# Varying a nanobody against an ETS domain-containing protein

Target, an ETS domain-containing protein from Protostomia (possibly a single domain): IDVNISLWQFLLELLMSETRKDLLDWTDAKGEFKLIKAEEVAKLWGIRKNKPKMNYDKLSRALRYYYDRNIMKKVPGKKFSYQFVN

Starting nanobody, numbered sequentially along the chain: EVQLVESGGGLVQPGGSLRLSCAASGVTGRVYLQGWFRQAPGKGREFVATHTTHKGTSRTNYADSVKGRFTISRDNAGNSVYLQMNSLRAEDTAVYYCLFVITSYDDENNPRLYWGQGTQVTVSS

Predicted structure:
């Protein structure tokens, strides 16, 4: 398991494959995606990072650090929806 | 700023071929991912093909619907990405968009996504 992968890279890997559209997928806006099964995505992230106690609360906190770095933003009014900033 | 210019779309008969190009200008970072997406009338955006480069390792990925017919490629400098589309079918009709994901040379955790304006591909007899 490559534990050096960043969360944004992990999410892009899943979004760029058709294998897990049941868990997360792009929406209508460019760069916007939804965590359809947010806790399952967090479980997969935990497996990838060898962190078995990973959950959505921790994953979402990690995503909030991306806001200050202008990497992602939370989509107002839509649950579990985020957008990569261009 | 990074700008993407797509070209190569058009009208083609079933069984025909097209080659899409997407040229990036103003790139001041490391190209992490280049890809193609498409959107048909009345449908959502669909993944087509990607090329990812991470720590010297390259990977390509294709949607099942295009495997064996479409080939993604890039130039040596990585400022252009191409989509060779062979054996085209009516269901391939869509606006095709390119995507670049570019990271800073000094901070690989600072990605930016750039989308092209789209180029129309129409497959009709």
């Amino acid at each position: 398991i490559d534990v050096n992968i960043s969360l944004w890279q992990f999410l892009l890997e899943l979004l760029m494959s058709e294998t897990r559209k049941d868990l997360l997928d792009w929406t209508d806006a460019k760069g916007e995606f939804k965590l359809i099964k947010a806790e399952e995505v967090a479980k997969l992230w935990g497996i990838r990072k060898n962190k078995p106690k990973m959950n959505y609360d921790k994953l979402s906190r990690a995503l909030r650090y991306y806001y200050d770095r202008n990497i992602m933003k939370k989509v107002p009014g839509k649950k579990f929806s985020y957008q990569f900033v261009n | 700023e990074v700008q993407l210019v797509e070209s190569g779309g058009g009208l083609v008969q079933p069984g025909g071929s097209l080659r899409l190009s997407c040229a990036a200008s103003g790139v001041t970072g490391r190209v992490y991912l280049q890809g193609w997406f498409r959107q048909a009338p009345g449908k959502g955006r669909e993944f087509v093909a990607t090329h990812t480069t991470h720590k010297g390792t390259s990977r390509t990925n294709y949607a099942d619907s295009v495997k064996g017919r479409f080939t993604i490629s890039r130039d040596n400098a990585g400022n252009s990405v191409y989509l060779q589309m062979n054996s085209l079918r009516a269901e391939d009709t869509a606006v095709y968009y390119c995507l670049f994901v570019i990271t800073s040379y000094d901070d690989e955790n600072n990605p930016r996504l750039y989308w092209g304006q789209g180029t129309q591909v129409t497959v009709s007899s």

All structures and binding outcomes here are computed predictions, not assay measurements.

## Variant 1

The binder takes glycine in place of Leu33 in CDR1 and proline in place of Glu108 in CDR3. Leu33 rests against target Met16, while Glu108 only grazes target Trp8.

Predicted affinity increases, and this becomes the working design. Both new residues make little contact, but binder Thr52 now meets target Met16, and binder Thr50 hydrogen-bonds to that methionine's backbone. Removing leucine may let Met16 settle against CDR2, though proline could also contribute by stiffening CDR3.

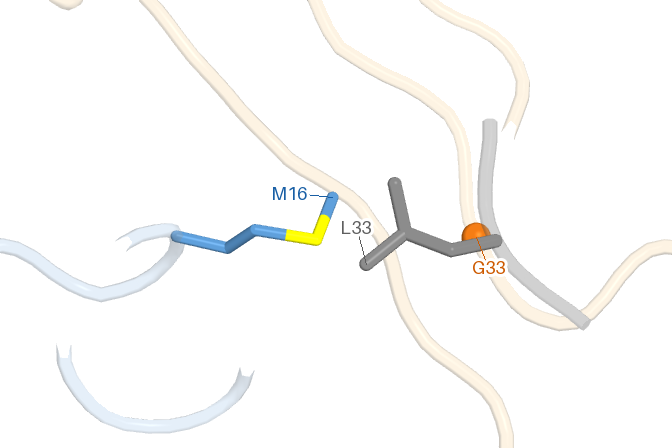
Glycine in place of Leu33 near target Met16, with the old side chain gray, the new orange and the target blue. In every panel, a dashed line is a polar contact in that particular model; the description keeps to bonds found in a majority of the models.

## Variant 2

CDR3 receives leucine in place of Asn110 and isoleucine in place of Leu113. Asn110 brushes target Arg69 and Ile71; Leu113 lies against target Leu12, Trp26 and Phe84.

The modelled interaction gets weaker. Leu110 engages target Ile71, but Ile113 keeps only Phe84, and binder Asn109 loses its hydrogen bond to target Trp8. Isoleucine's earlier branching may fit this hydrophobic patch poorly.

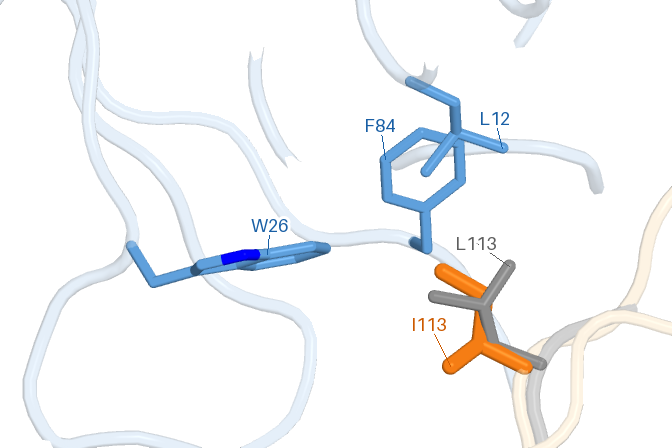
Isoleucine in place of Leu113, with target Leu12, Trp26 and Phe84.

## Variant 3

This variant has isoleucine in place of Thr52 in CDR2 and aspartate in place of Asn109 in CDR3. Thr52 contacts target Met16; Asn109 hydrogen-bonds to target Ser6, Trp8 and, through its own backbone, Arg69.

The pair is expected to enhance affinity and is carried forward. Those contacts persist, and Asp109 adds a salt bridge to Arg69. Either that charge pairing or a more hydrophobic neighbour for Met16 could explain the gain.

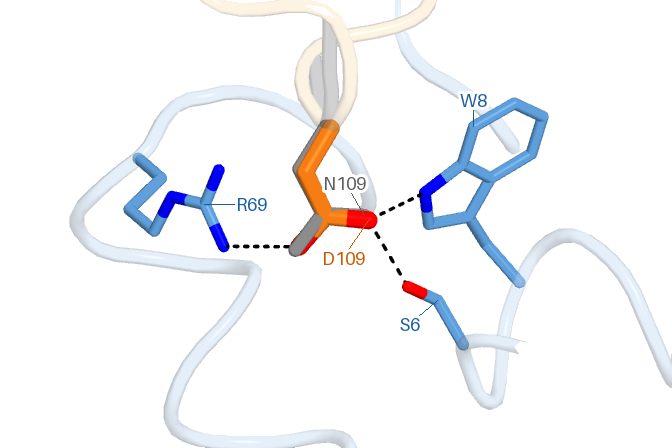
Aspartate in place of Asn109, with target Ser6, Trp8 and Arg69.

## Variant 4

The replacements are tyrosine in place of Lys55 in CDR2 and leucine in place of Pro111 in CDR3. Lys55 forms a salt bridge with target Asp2; Pro111 sits against target Trp8 and Ile71.

Predicted affinity decreases sharply. Tyr55 still touches Asp2 but cannot pair with its charge. Leu111 additionally reaches target Phe84, yet the backbone of binder Asp109 loses its hydrogen bond to target Arg69. Either loss may matter.

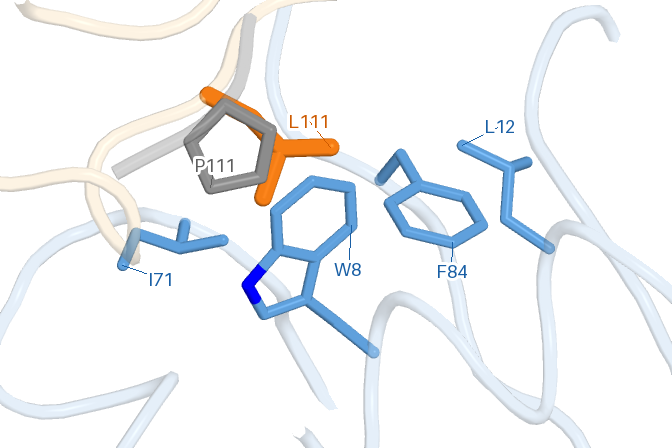
Leucine in place of Pro111, with target Trp8, Leu12, Ile71 and Phe84.

## Variant 5

Methionine goes in place of Tyr32 in CDR1, and alanine in place of Leu99 in CDR3. Tyr32 leans on target Trp8 and Gln9, and Leu99 on target Met16.

The modelled interaction gets much weaker, and no reliable binding arrangement emerges. Losing an aromatic ring and hydrophobic bulk together plausibly removes too much support from the target helix.

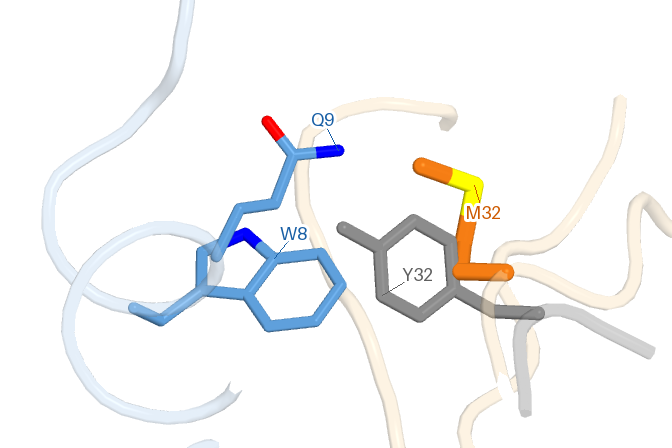
Methionine in place of Tyr32, with target Trp8 and Gln9.

## Variant 6

The binder carries leucine in place of Ile52 and, in CDR3, threonine in place of Val101. Both original residues touch target Met16, and Val101 also meets target Leu12.

These replacements are expected to reduce affinity. The contacts remain, and Leu52 adds target Glu13, so no lost contact explains the result. Threonine's hydroxyl may be unwelcome between nonpolar side chains.

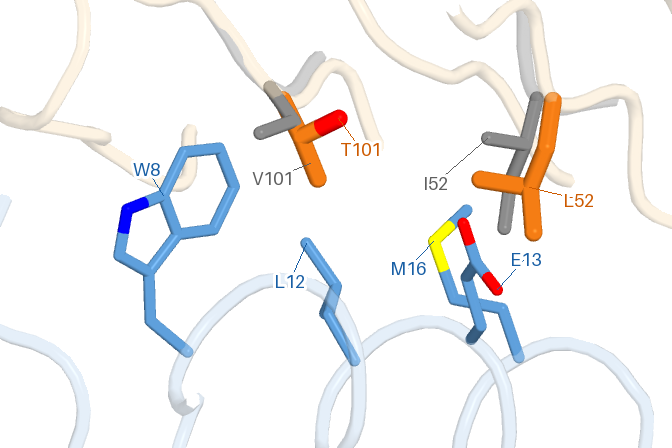
Threonine in place of Val101 and leucine in place of Ile52, with target Leu12, Glu13 and Met16.

## Variant 7

Leucine in place of Pro111, the neighbour of target Trp8 and Ile71, now appears alone.

A large decrease in predicted affinity follows, so this replacement is damaging even with binder Lys55 intact. Again leucine reaches target Phe84 while binder Asp109 loses its backbone bond to target Arg69. Proline's ring probably holds the loop in a shape that supports this bond.

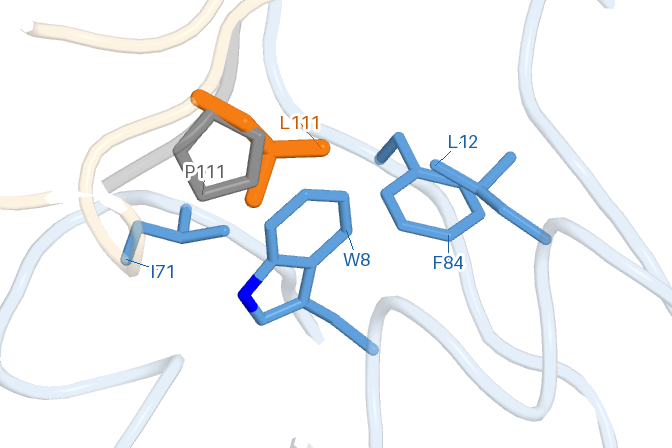
Leucine in place of Pro111, beside target Trp8, Leu12, Ile71 and Phe84.

## Variant 8

CDR3 takes glutamate in place of Pro111 and valine in place of Arg112. Pro111 contacts target Trp8 and Ile71; Arg112 touches target Asn70 and Asn86 and hydrogen-bonds to the former's backbone.

The modelled interaction becomes far weaker, with no dependable placement of the binder. A charge beside hydrophobic residues could be responsible, as could valine's inability to form side-chain hydrogen bonds.

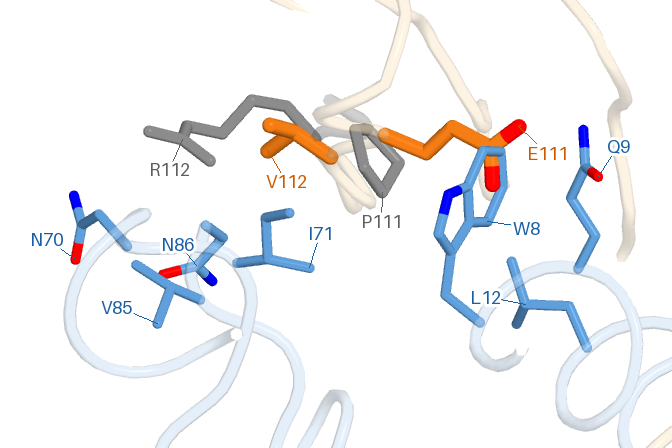
Glutamate in place of Pro111 and valine in place of Arg112, overlaid on the earlier design's pose near target Trp8, Asn70, Ile71 and Asn86.

## Variant 9

CDR2 receives threonine in place of Ser58, which has no lasting contact with the target.

Predicted affinity increases, and the working design adopts the replacement. Thr58 makes no lasting contact either. In the binder framework, Phe37 regains target Met16 and the Asp64 backbone hydrogen-bonds to target Glu18, although binder Glu46 also nears that like-charged residue. The benefit seems indirect, perhaps a small shift in seating.

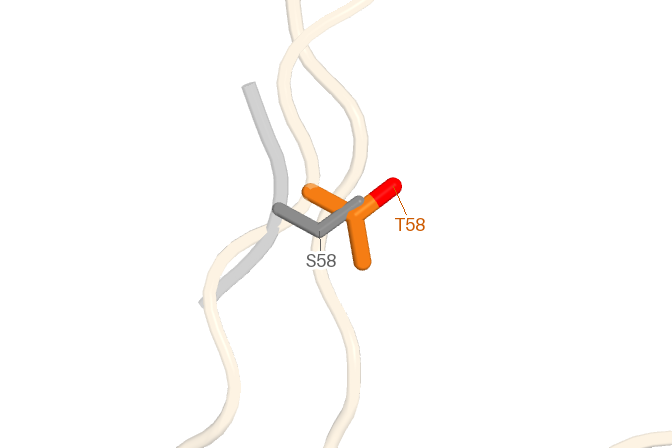
Threonine in place of Ser58, with no target residue near enough to draw.

## Variant 10

The sole replacement is leucine in place of Tyr32, which lies against target Trp8 and Gln9.

It is expected to reduce affinity greatly. Leu32 keeps Trp8 but not Gln9, and binder Phe37 and Phe47 both lose target Met16. Tyrosine's long aromatic side chain may help position the binder along the whole helix.

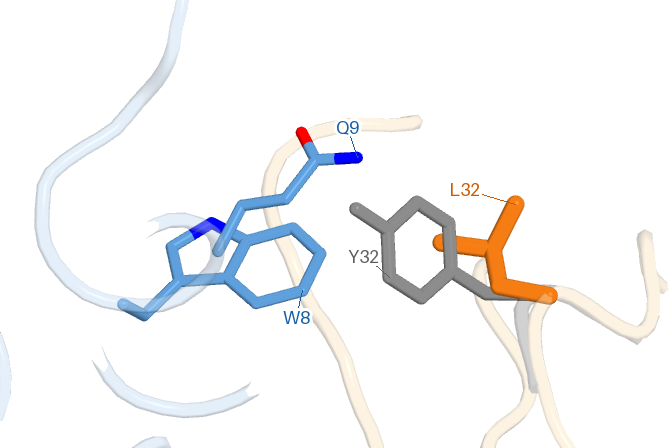
Leucine in place of Tyr32, with target Trp8 and Gln9.

## Variant 11

Asparagine in place of His54 in CDR2 accompanies alanine in place of Pro111. His54 skims target Asp2, Asn4 and Gln9; Pro111 rests on target Trp8 and Ile71.

Predicted affinity decreases steeply. Asn54 stays peripheral, Ala111 loses Ile71, and binder Asp109 again gives up its backbone bond to target Arg69. This fits a need for proline's shape, although the two effects are not separated.

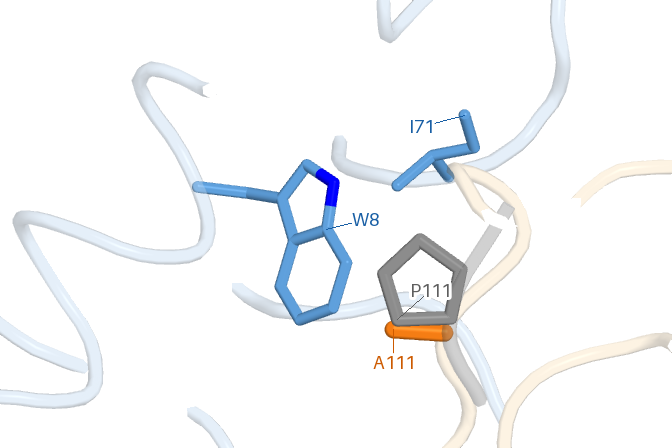
Alanine in place of Pro111, with target Trp8 and Ile71.

## Variant 12

CDR1 has serine in place of Tyr32 and glutamate in place of Gly33. Tyr32 contacts target Trp8 and Gln9, while Gly33 scarcely reaches target Met16.

The modelled interaction gets considerably weaker. Both new residues make only glancing contacts. Binder His54 gains a hydrogen bond to Gln9, but target Met16 loses its bond to binder Thr50 and its contact with binder Ile52. Serine is probably too small, and glutamate may disturb the nonpolar surroundings.

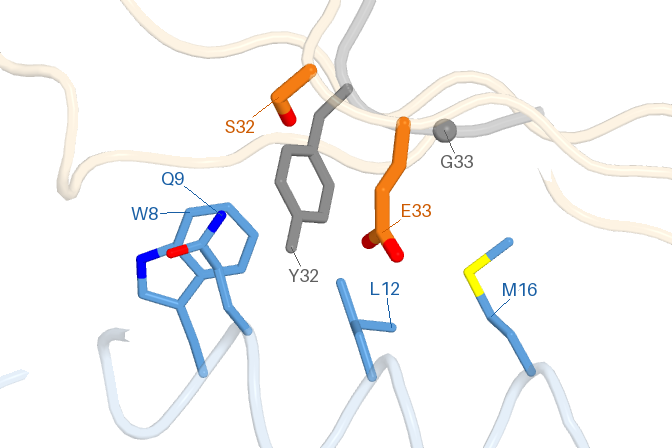
Glutamate in place of Gly33 and serine in place of Tyr32, with target Trp8, Gln9, Leu12 and Met16.

## Variant 13

CDR3 carries glutamate in place of Asp107 and lysine in place of Arg112. Asp107 forms a salt bridge with target Arg69; Arg112 engages target Asn70 and Asn86.

Predicted affinity is essentially unchanged, and the working design stays. The salt bridge disappears, while Lys112 keeps Asn86 and the hydrogen bond to Asn70's backbone. New hydrogen bonds may compensate: binder Asn110 to the backbone of target Arg69, and the backbone of binder Leu113 to target Asn86.

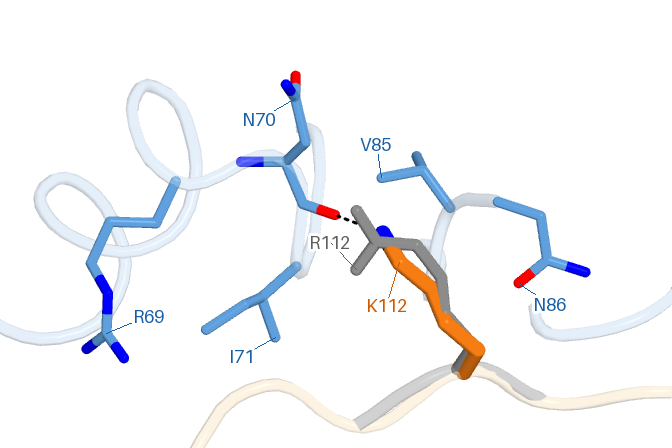
Lysine in place of Arg112, with target Arg69, Asn70 and Asn86.

## Variant 14

Glutamate goes in place of Pro111 by itself, changing the residue against target Trp8 and Ile71.

The modelled interaction weakens drastically, and no trustworthy pose results even with binder Arg112 retained. Glutamate likely both loosens the loop and brings charge to a hydrophobic surface.

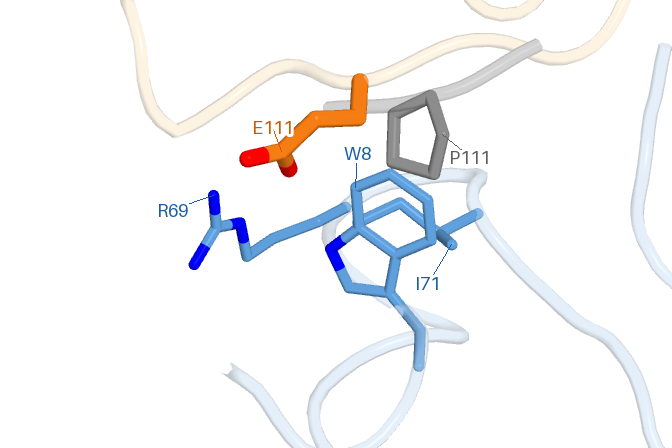
Glutamate in place of Pro111, with target Trp8, Arg69 and Ile71.

## Variant 15

The only replacement is leucine in place of Ile52, a neighbour of target Met16.

Expected affinity holds about level, and Ile52 stays. Leucine keeps Met16 and adds target Glu13, so either hydrophobic shape seems acceptable. This points to Thr101 as the likelier liability in variant 6.

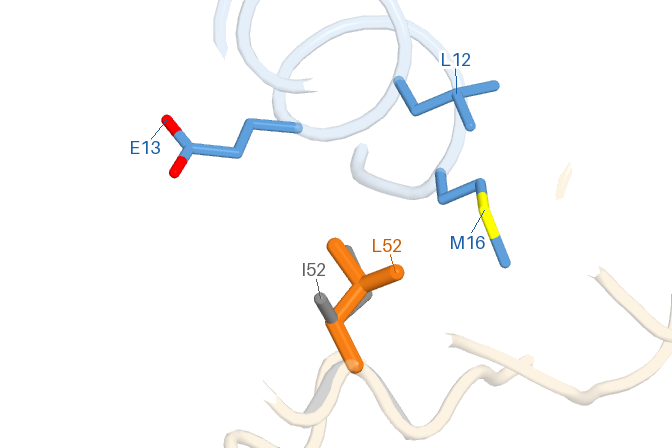
Leucine in place of Ile52, with target Leu12, Glu13 and Met16.

## Variant 16

The binder takes isoleucine in place of Pro111, which contacts target Trp8 and Ile71.

Predicted affinity decreases. Ile111 adds target Phe84, but binder Asp109 loses its backbone bond to target Arg69, and binder Arg59 its salt bridge to target Glu13. Extra hydrophobic contact apparently cannot make up for proline's geometry.

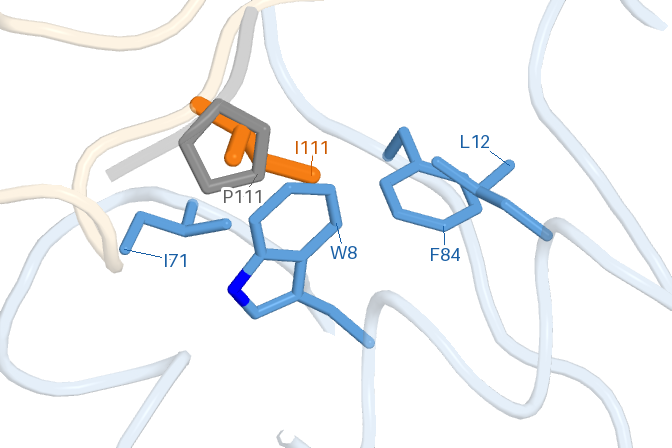
Isoleucine in place of Pro111, with target Trp8, Leu12, Ile71 and Phe84.

## The resulting design

Variant 9 is the best overall, combining Gly33, Ile52, Thr58, Pro108 and Asp109. Its interface is confidently modelled, and its predicted affinity is far above the starting nanobody's.

Final sequence: EVQLVESGGGLVQPGGSLRLSCAASGVTGRVYGQGWFRQAPGKGREFVATHITHKGTTRTNYADSVKGRFTISRDNAGNSVYLQMNSLRAEDTAVYYCLFVITSYDDPDNPRLYWGQGTQVTVSS

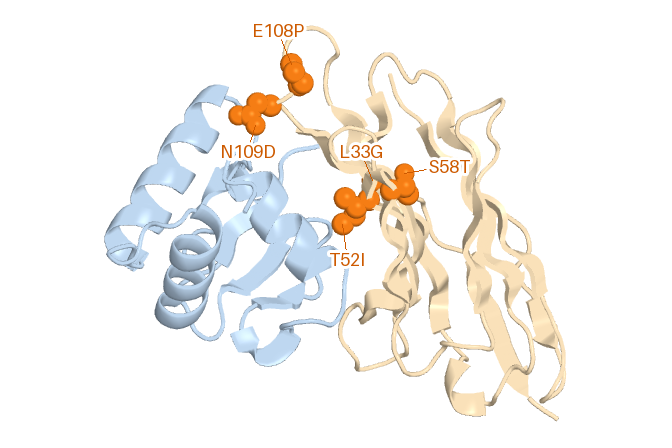
The final complex, with the target pale blue, the binder pale orange and the changed side chains as orange spheres.

## What this target wants

The predictions favor nonpolar cover for the target helix bearing Trp8, Leu12 and Met16. The binder supplies aromatic Tyr32, Phe37 and Phe47, aliphatic Leu99 and Val101, and isoleucine or leucine at 52, with Gly33 possibly making room.

In CDR3, they favor Pro111 against target Trp8 and Ile71, Leu113 against target Trp26 and Phe84, and an acidic hydrogen-bond acceptor at 109 facing target Arg69. Positions 107 and 112 tolerate a joint, charge-preserving replacement, and Thr58 appears to help indirectly.

They argue most clearly against replacing binder Pro111 or Tyr32 and, more tentatively, against charge at 33, polarity at 101 or isoleucine at 113.